Substitutions in a nanobody designed against a Chloroflexota anti-sigma factor antagonist

The starting design is a 118-residue nanobody (VHH) modelled against a mostly helical face of an anti-sigma factor antagonist from Chloroflexota, whose sequence here may represent one domain of the protein. All structures are computed, and the effect of each substitution is inferred from a prediction rather than measured. Numbering runs sequentially along each chain and follows no antibody scheme.

Target sequence: MAAANIVVNVRQISTKVGIIDIQGEVSASAEKALMDAYAQIGIASTRVIILNFTQMGYMNSSGIGLLVTLLIRVNRQKQHLQAYGLSEHYQQIFKLTRLSDVIHLYATEQDALQVAHTL

Starting nanobody sequence: QVQLVETGGGLVQPGGSLKLSCAASGSISGMLVMGWYRQAPGKQRELVATMNSSGFIDSEDSVKGRFTISRDNAKNTVYLQMNSLKPEDTAVYYCNAVLLPGRLTWYWGQGTQVTVSS

Predicted starting complex, target first:
């Protein structure tokens, strides 16, 4: 397995809400880091997972496939997947591909957390 | 534009084995995830196993160790090897593919019946 060019951190905001901070490249090589981060969030009580893309520099089609893989896992656990911090370029890709219909986009962490409280 | 054709279903005794196949055809470039779901009568469709384009496998806990998903890229075919079958595995099994040329789209096959009974 090639070395991943990604740094991932987990922040447990509450028993129900966790944030995954993503820095670097989201591609096939990021799979272990991202899935390990998901496993670290308290899955039994977690209702909302928020992806922070603020420091993501690059995402390719295999990275989108990884996000869909994560989405399938999240949906199976009856959780919600949110994101913030995408550049305008990636926001447009998410909207045109309708990925934003299943991974809801917010402008800021505060906006995402506000919605997370209602879920 | 994408067709998924499942084969390999049938009637089998408990403890038996089946191998399901799902051949994908049509506009299949940009495939992100392929996998198997199942739906028993009166229940919601549930995940069985998926494999993404990188080969990462995710599967339901109740089938781990018994069912193995695999793929033949040359044939655009995904397989589900089902061993140690139990009556609770009885369901219609559906192939699924998720593609992203243009918009994110979930394609489904017609389903193949698997019946496990003595």

In CDR1, Leu32 lies against target Gly65, and Val33 against target Val68 and Ile72. In CDR2, Asn52 hydrogen-bonds to target Glu31 and Thr69, while Phe56 covers those residues and target Met35. Binder Asp58 forms a salt bridge with target Arg73, and binder Ser59 makes a backbone hydrogen bond to target Arg76. Framework Leu47 meets target Ile72 and Arg76.

In CDR3, Leu100 rests on target Ile64 and Thr97, Trp106 touches target Ile72, and Leu104 shares a backbone-to-backbone hydrogen bond with target Thr97. Binder Arg103 lies along target Thr97 and the like-charged Arg98. Each variant below alters the nanobody and is compared with the parent, the best design up to that point.

Leu100Val, in CDR3, ranks far worse than the starting design. Leucine contacts target Ile64 and Thr97, whereas with valine the complex cannot be modelled reliably. Valine is still hydrophobic, but it branches next to the backbone, which may suit this part of the loop poorly.

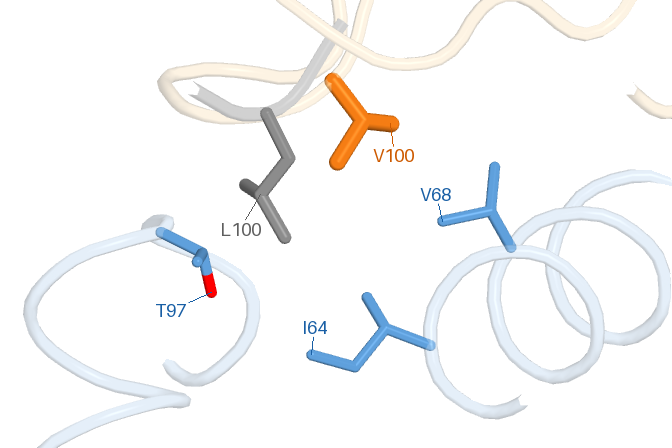
Leu100Val beside target Ile64, Val68 and Thr97, with the old side chain in gray, the new one in orange and target residues in blue. These views use one predicted model apiece and draw its polar contacts as dashes; the description keeps to bonds found in a majority of the models.

With Leu32Phe, in CDR1, predicted binding is much weaker. Leucine sits over target Gly65, where the absence of a side chain lets a partner approach the helix closely. The phenylalanine variant has no dependable binding arrangement, perhaps because a rigid ring cannot reproduce that fit.

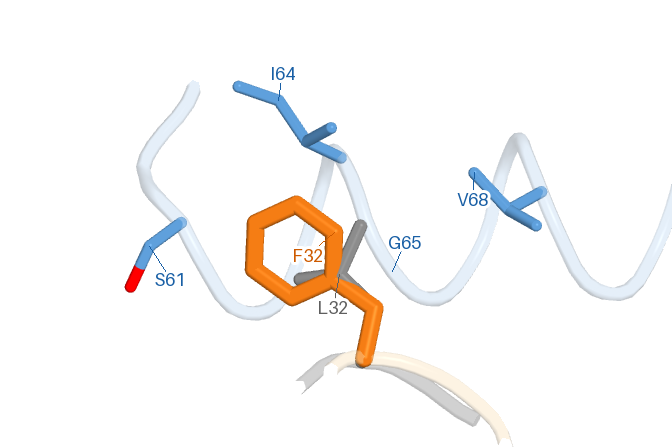
Leu32Phe with target Ser61, Ile64, Gly65 and Val68.

Leu32Ile is also predicted to bind far worse, and its placement on the target is uncertain. Isoleucine matches leucine in size and differs in where it branches, so the contact at target Gly65 appears to depend on shape as well as hydrophobicity.

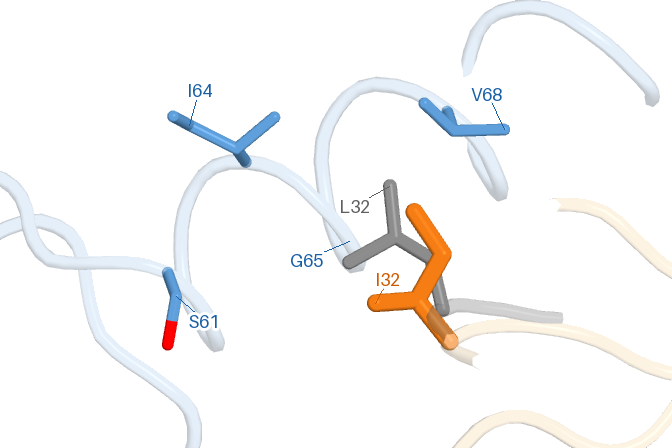
Leu32Ile near target Ser61, Ile64, Gly65 and Val68.

Ser54Gly + Leu100Met + Leu104Tyr ranks worse. In CDR2, Ser54 grazes target Ala28 and Glu31, and glycine keeps only the marginal contact with Ala28. In CDR3, Met100 retains leucine's contacts with target Ile64 and Thr97, while Tyr104 keeps its backbone hydrogen bond and adds contact with target Val68, Leu99 and Val102. Binder Asn52, however, loses its hydrogen bond to target Glu31. That loss may outweigh the added packing, although no single substitution can be blamed.

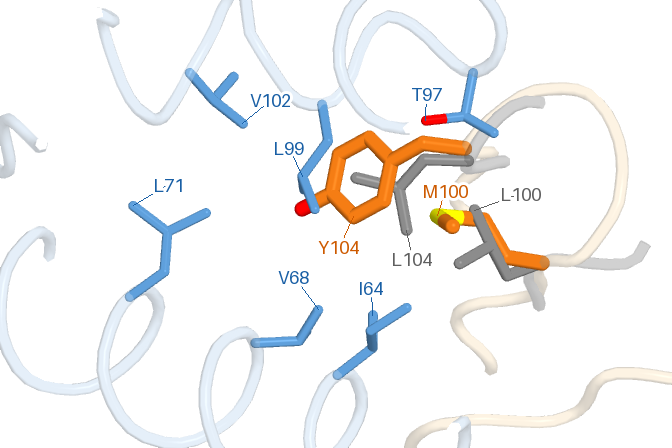
Leu104Tyr and Leu100Met among target Ile64, Val68, Leu71, Thr97, Leu99 and Val102.

Phe56Tyr + Val98Ile + Thr105Val ranks better and becomes the parent. Tyr56 preserves the ring contacts with target Glu31, Met35 and Thr69 and adds a hydrogen bond to target Arg73. In CDR3, Val98 only brushes target Val68, while the longer isoleucine settles against both Val68 and Ile72. Position 105 has no persistent target contact as either residue. Binder Val33 loses contact with target Val68, and binder Trp106 with target Ile72. The gain belongs to the combination, since this variant cannot separate its parts.

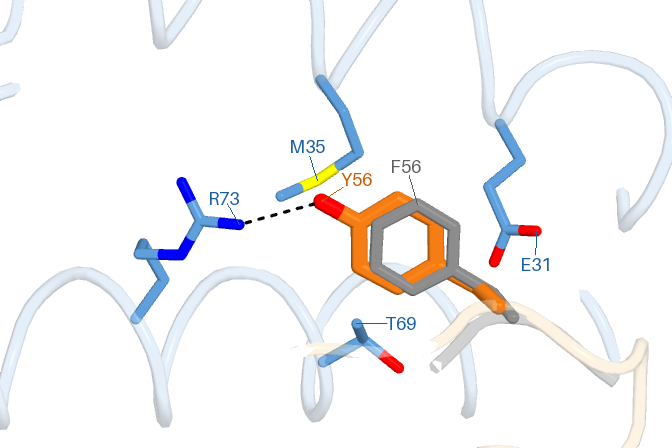
Phe56Tyr with target Glu31, Met35, Thr69 and Arg73.

Leu32Tyr is expected to hurt greatly. In the new parent, Leu32 touches target Val68 as well as Gly65, and with tyrosine no reliable complex emerges. As with phenylalanine, an aromatic ring seems a poor match for this close approach to the helix.

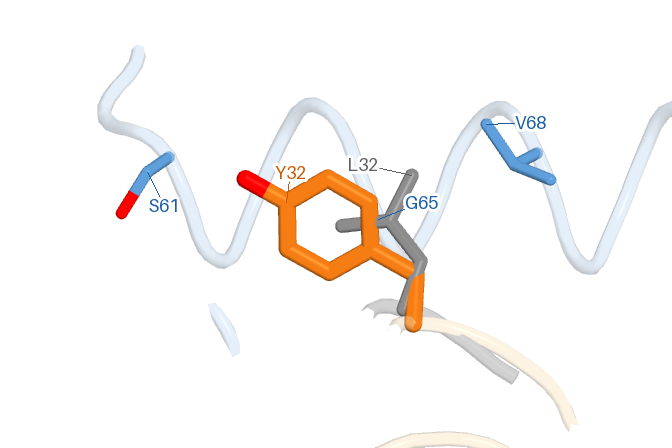
Leu32Tyr beside target Ser61, Gly65 and Val68.

For Val33Ala + Tyr56Glu + Leu100Tyr, predicted binding is far weaker and the interface is unresolved. Alanine shortens the side chain that meets target Ile72, and tyrosine puts a large ring where leucine meets target Ile64 and Thr97. Glutamate removes the ring covering target Met35 and Thr69 and could bring a negative charge close to target Glu31. Any or all of these could be responsible.

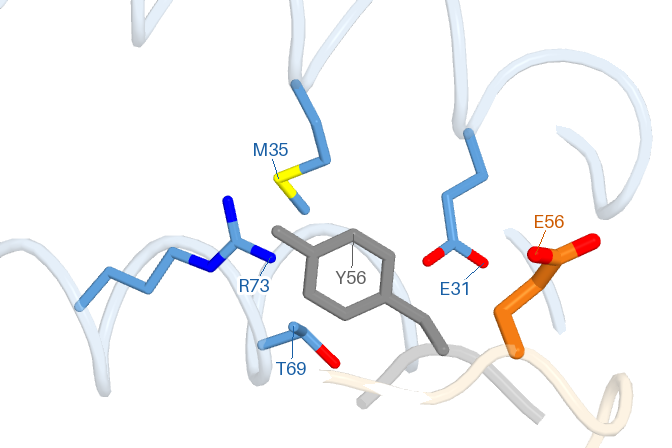
Tyr56Glu with target Glu31, Met35, Thr69 and Arg73.

Leu100Gly is predicted to bind worse. Glycine gives up the contacts with target Ile64 and Thr97, while binder Leu32 loses target Val68 and binder Arg103 loses target Thr97. In partial exchange, binder Pro101 meets target Ser61 and Ile64, and binder Leu104 meets target Val68. A more flexible loop may be able to rearrange, which could explain why glycine costs less here than valine did in the starting design.

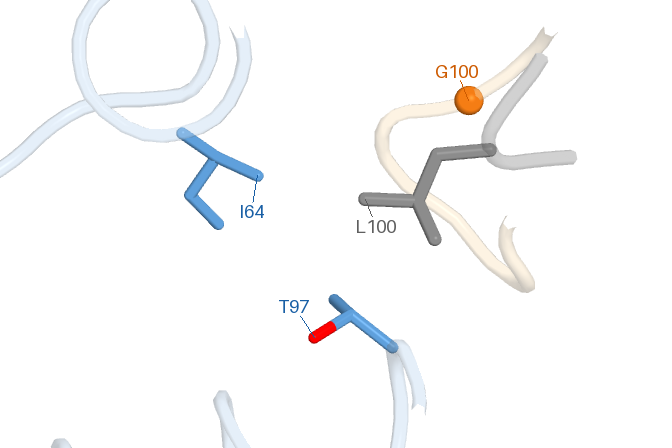
Leu100Gly near target Ile64 and Thr97.

With Ser54Thr, predicted binding is stronger, and the substitution is carried forward. Serine in the current parent hydrogen-bonds to target Glu31, and threonine does the same. Its extra methyl group might steady the hydroxyl or the CDR2 turn, but the contacts themselves show no reason for the gain.

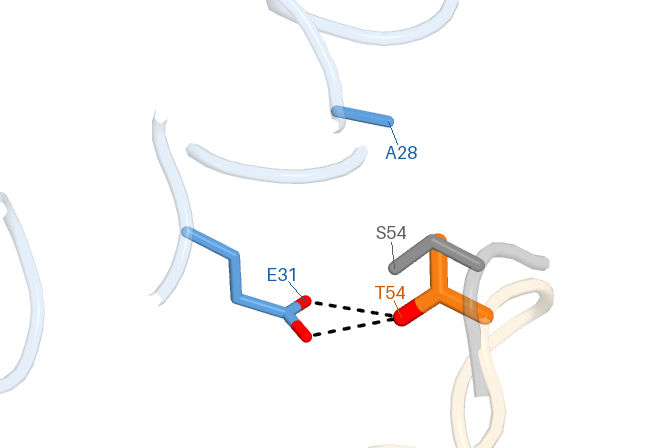
Ser54Thr next to target Ala28 and Glu31.

Pro101Ile, in CDR3, ranks better and gives the next parent. Neither residue holds a lasting contact with the target, and the differences appear elsewhere. Binder Asp58 loses its salt bridge with target Arg73 and comes to lie against target Arg76, which also gains a backbone hydrogen bond from binder Ser59 and a salt bridge with framework Asp61. Removing proline's backbone constraint may let the nanobody seat differently, so the benefit is probably indirect.

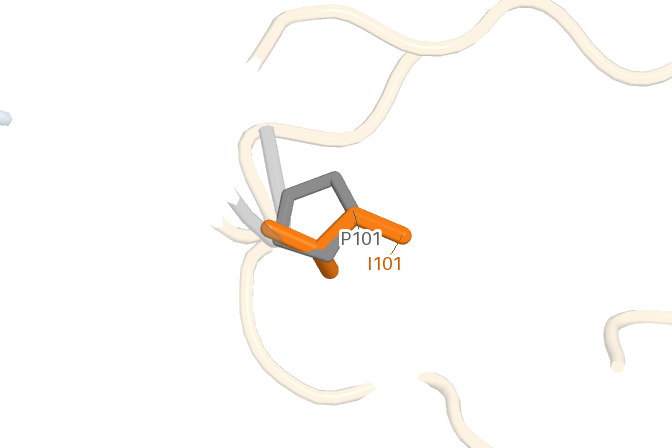
Pro101Ile, with no target residue near enough to be drawn.

Leu32Tyr + Asp58Gln + Gly102Tyr ranks far worse and yields no trustworthy model of the complex. Glutamine removes the charge with which Asp58 pairs with target Arg76, and Tyr102 adds bulk where glycine only skims target Leu96 and Thr97. Leu32Tyr was already severely damaging alone in an earlier parent, so the result says little about the other two substitutions.

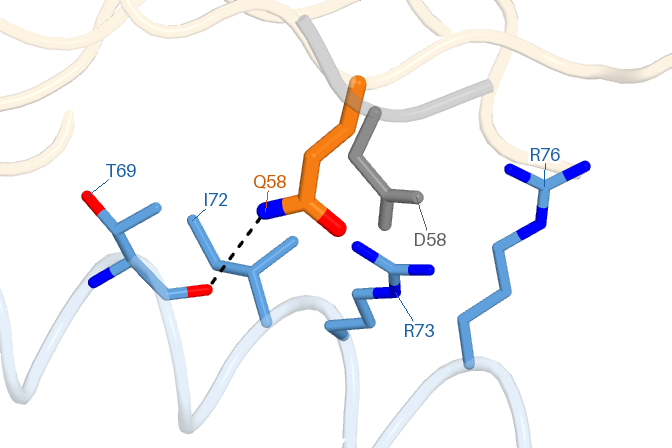
Asp58Gln with target Thr69, Ile72, Arg73 and Arg76.

Predicted binding is much weaker for Ser59His + Arg103Gln + Leu104Phe, whose position on the target is again uncertain. In the parent, Ser59 makes its backbone hydrogen bond to target Arg76, and Arg103 lies along target Thr97 and Arg98. Leu104 contacts target Val68 and Leu99 while its backbone bonds to Thr97. Glutamine removes a positive charge near target Arg98, but any benefit is not evident in this combination. The new rings might disturb the backbone bonds, though the cause is not isolated.

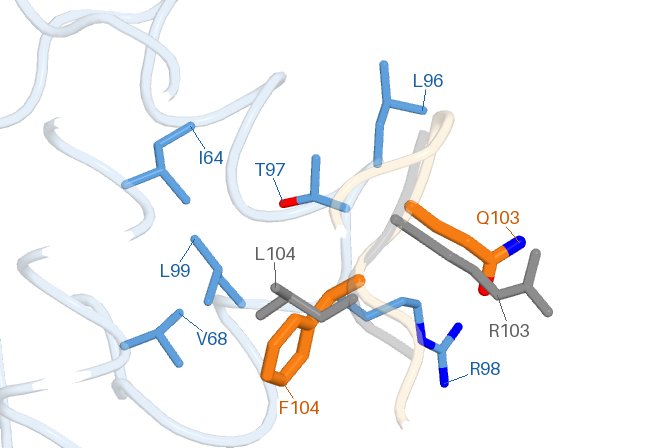
Leu104Phe and Arg103Gln near target Ile64, Val68, Leu96, Thr97, Arg98 and Leu99.

Asn52Ser + Tyr56Phe + Ile98Val is predicted to bind far worse. The shorter Ser52 only grazes target Glu31 and Thr69, to which asparagine hydrogen-bonds. Phe56 keeps its ring contacts but loses the bond to target Arg73, and Val98 keeps target Val68 but loses Ile72. Nearby contacts also shift: binder Val33 moves from target Ile72 to Val68, binder Leu47 and Thr50 meet Ile72, and binder Leu32 and Asp58 lose their packing against target Val68 and Arg76, respectively.

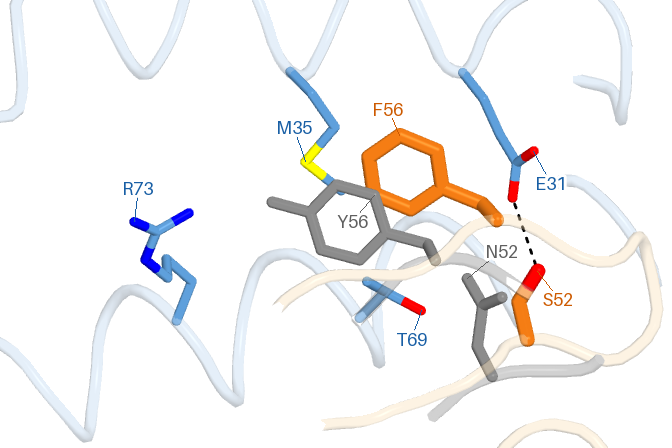
Tyr56Phe and Asn52Ser with target Glu31, Met35, Thr69 and Arg73.

Val33Ile, in CDR1, ranks worse. Valine touches target Ile72, and isoleucine extends to target Val68 and Thr69 as well. Meanwhile, binder Leu32 loses target Val68, and target Arg76 loses both its packing with binder Asp58 and its hydrogen bond with binder Ser59. The added bulk may displace the neighbouring contacts.

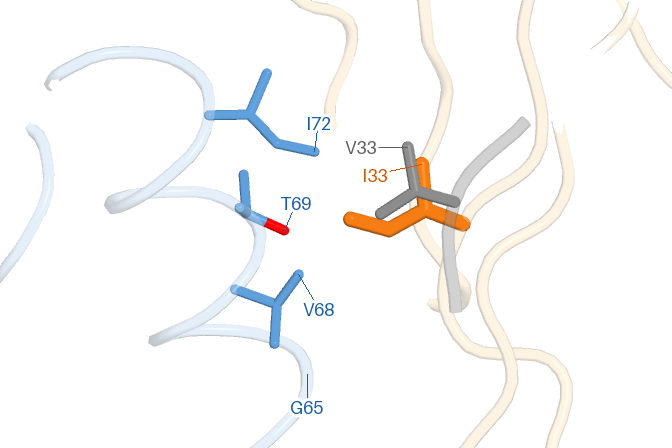
Val33Ile against target Gly65, Val68, Thr69 and Ile72.

Gly102Tyr on its own is expected to hurt. Like glycine, tyrosine has only marginal contact with target Leu96 and Thr97, so the ring adds no firm packing. Target Arg76 loses its packing with binder Asp58 and its salt bridge with binder Asp61. Glycine may permit a CDR3 conformation that helps the rest of the nanobody sit well.

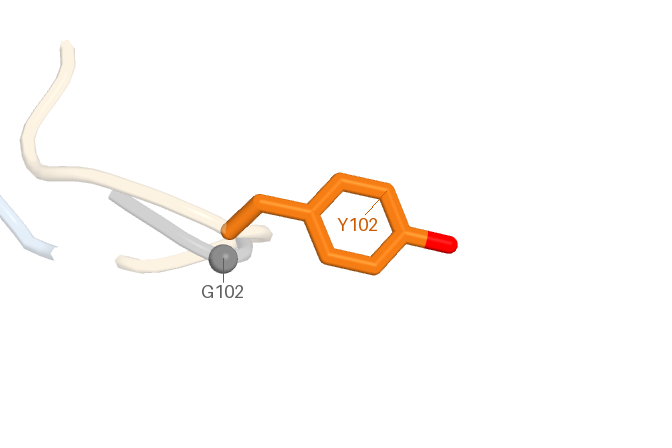
Gly102Tyr, with no target residue close enough to appear.

Tyr56Phe alone leaves predicted binding about the same, and the parent is retained. Phenylalanine still covers target Glu31, Met35 and Thr69, and it touches target Arg73 without a hydrogen bond, while binder Asp58 regains its salt bridge to that arginine. The hydroxyl appears dispensable, possibly because Asp58 compensates.

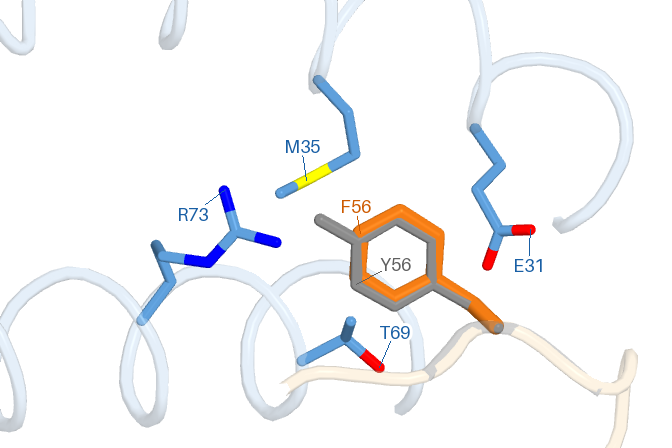
Tyr56Phe beside target Glu31, Met35, Thr69 and Arg73.

Ile98Val also ranks about level with the parent, which keeps isoleucine. Valine only brushes target Val68, where isoleucine contacts both Val68 and Ile72, so this extra packing seems to matter little by itself. Because neither Tyr56Phe nor Ile98Val is costly alone, Asn52Ser is the likeliest cause of the large drop when all three are combined, although a joint effect remains possible.

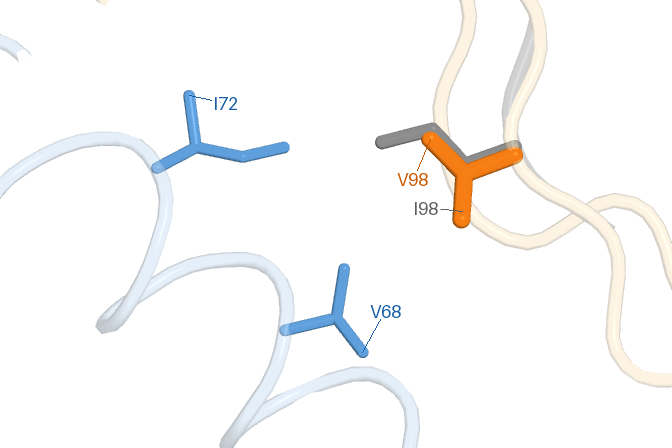
Ile98Val with target Val68 and Ile72.

The best design overall carries Ser54Thr + Phe56Tyr + Val98Ile + Pro101Ile + Thr105Val. It ranks far better than the starting design, and its interface is predicted with confidence.

Final nanobody sequence: QVQLVETGGGLVQPGGSLKLSCAASGSISGMLVMGWYRQAPGKQRELVATMNSTGYIDSEDSVKGRFTISRDNAKNTVYLQMNSLKPEDTAVYYCNAILLIGRLVWYWGQGTQVTVSS

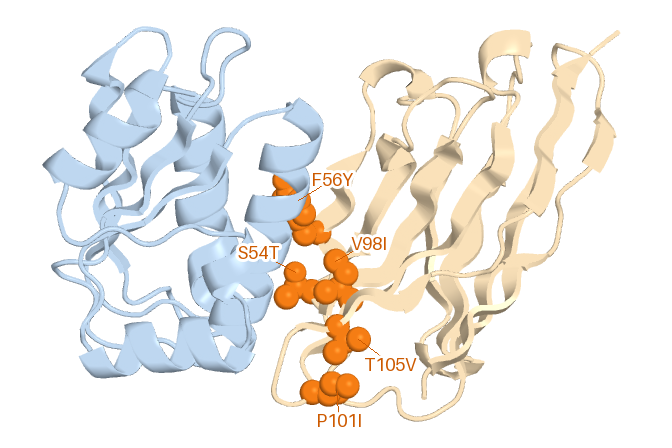
The whole final complex, with the target in pale blue, the nanobody in pale orange and the side chains that differ from the start as orange spheres.

Against this target, the predictions favor closely fitted aliphatic side chains over target Ile64, Gly65, Val68 and Ile72. On the binder, that means leucine at 32 and 100, valine at 33, and either isoleucine or valine at 98. Leu104 adds contact with target Val68 and Leu99 and a backbone hydrogen bond to target Thr97. Around target Glu31, Met35 and Thr69, the favored binder residues are the hydrogen-bonding Asn52 and Thr54, with tyrosine or phenylalanine at 56. Target Arg73 and Arg76 are met by binder Asp58, with Asp61 and the Ser59 backbone also engaging Arg76, although these residues were never varied singly. At the edge of the interface, the predictions prefer isoleucine to proline at binder position 101 and glycine to tyrosine at 102. They disfavor rings or isoleucine at 32, extra bulk at 33, valine or glycine at 100 and, less certainly, a shorter side chain at 52. Added local contact is also best avoided when it comes at the expense of the polar bonds to target Glu31 or Arg76.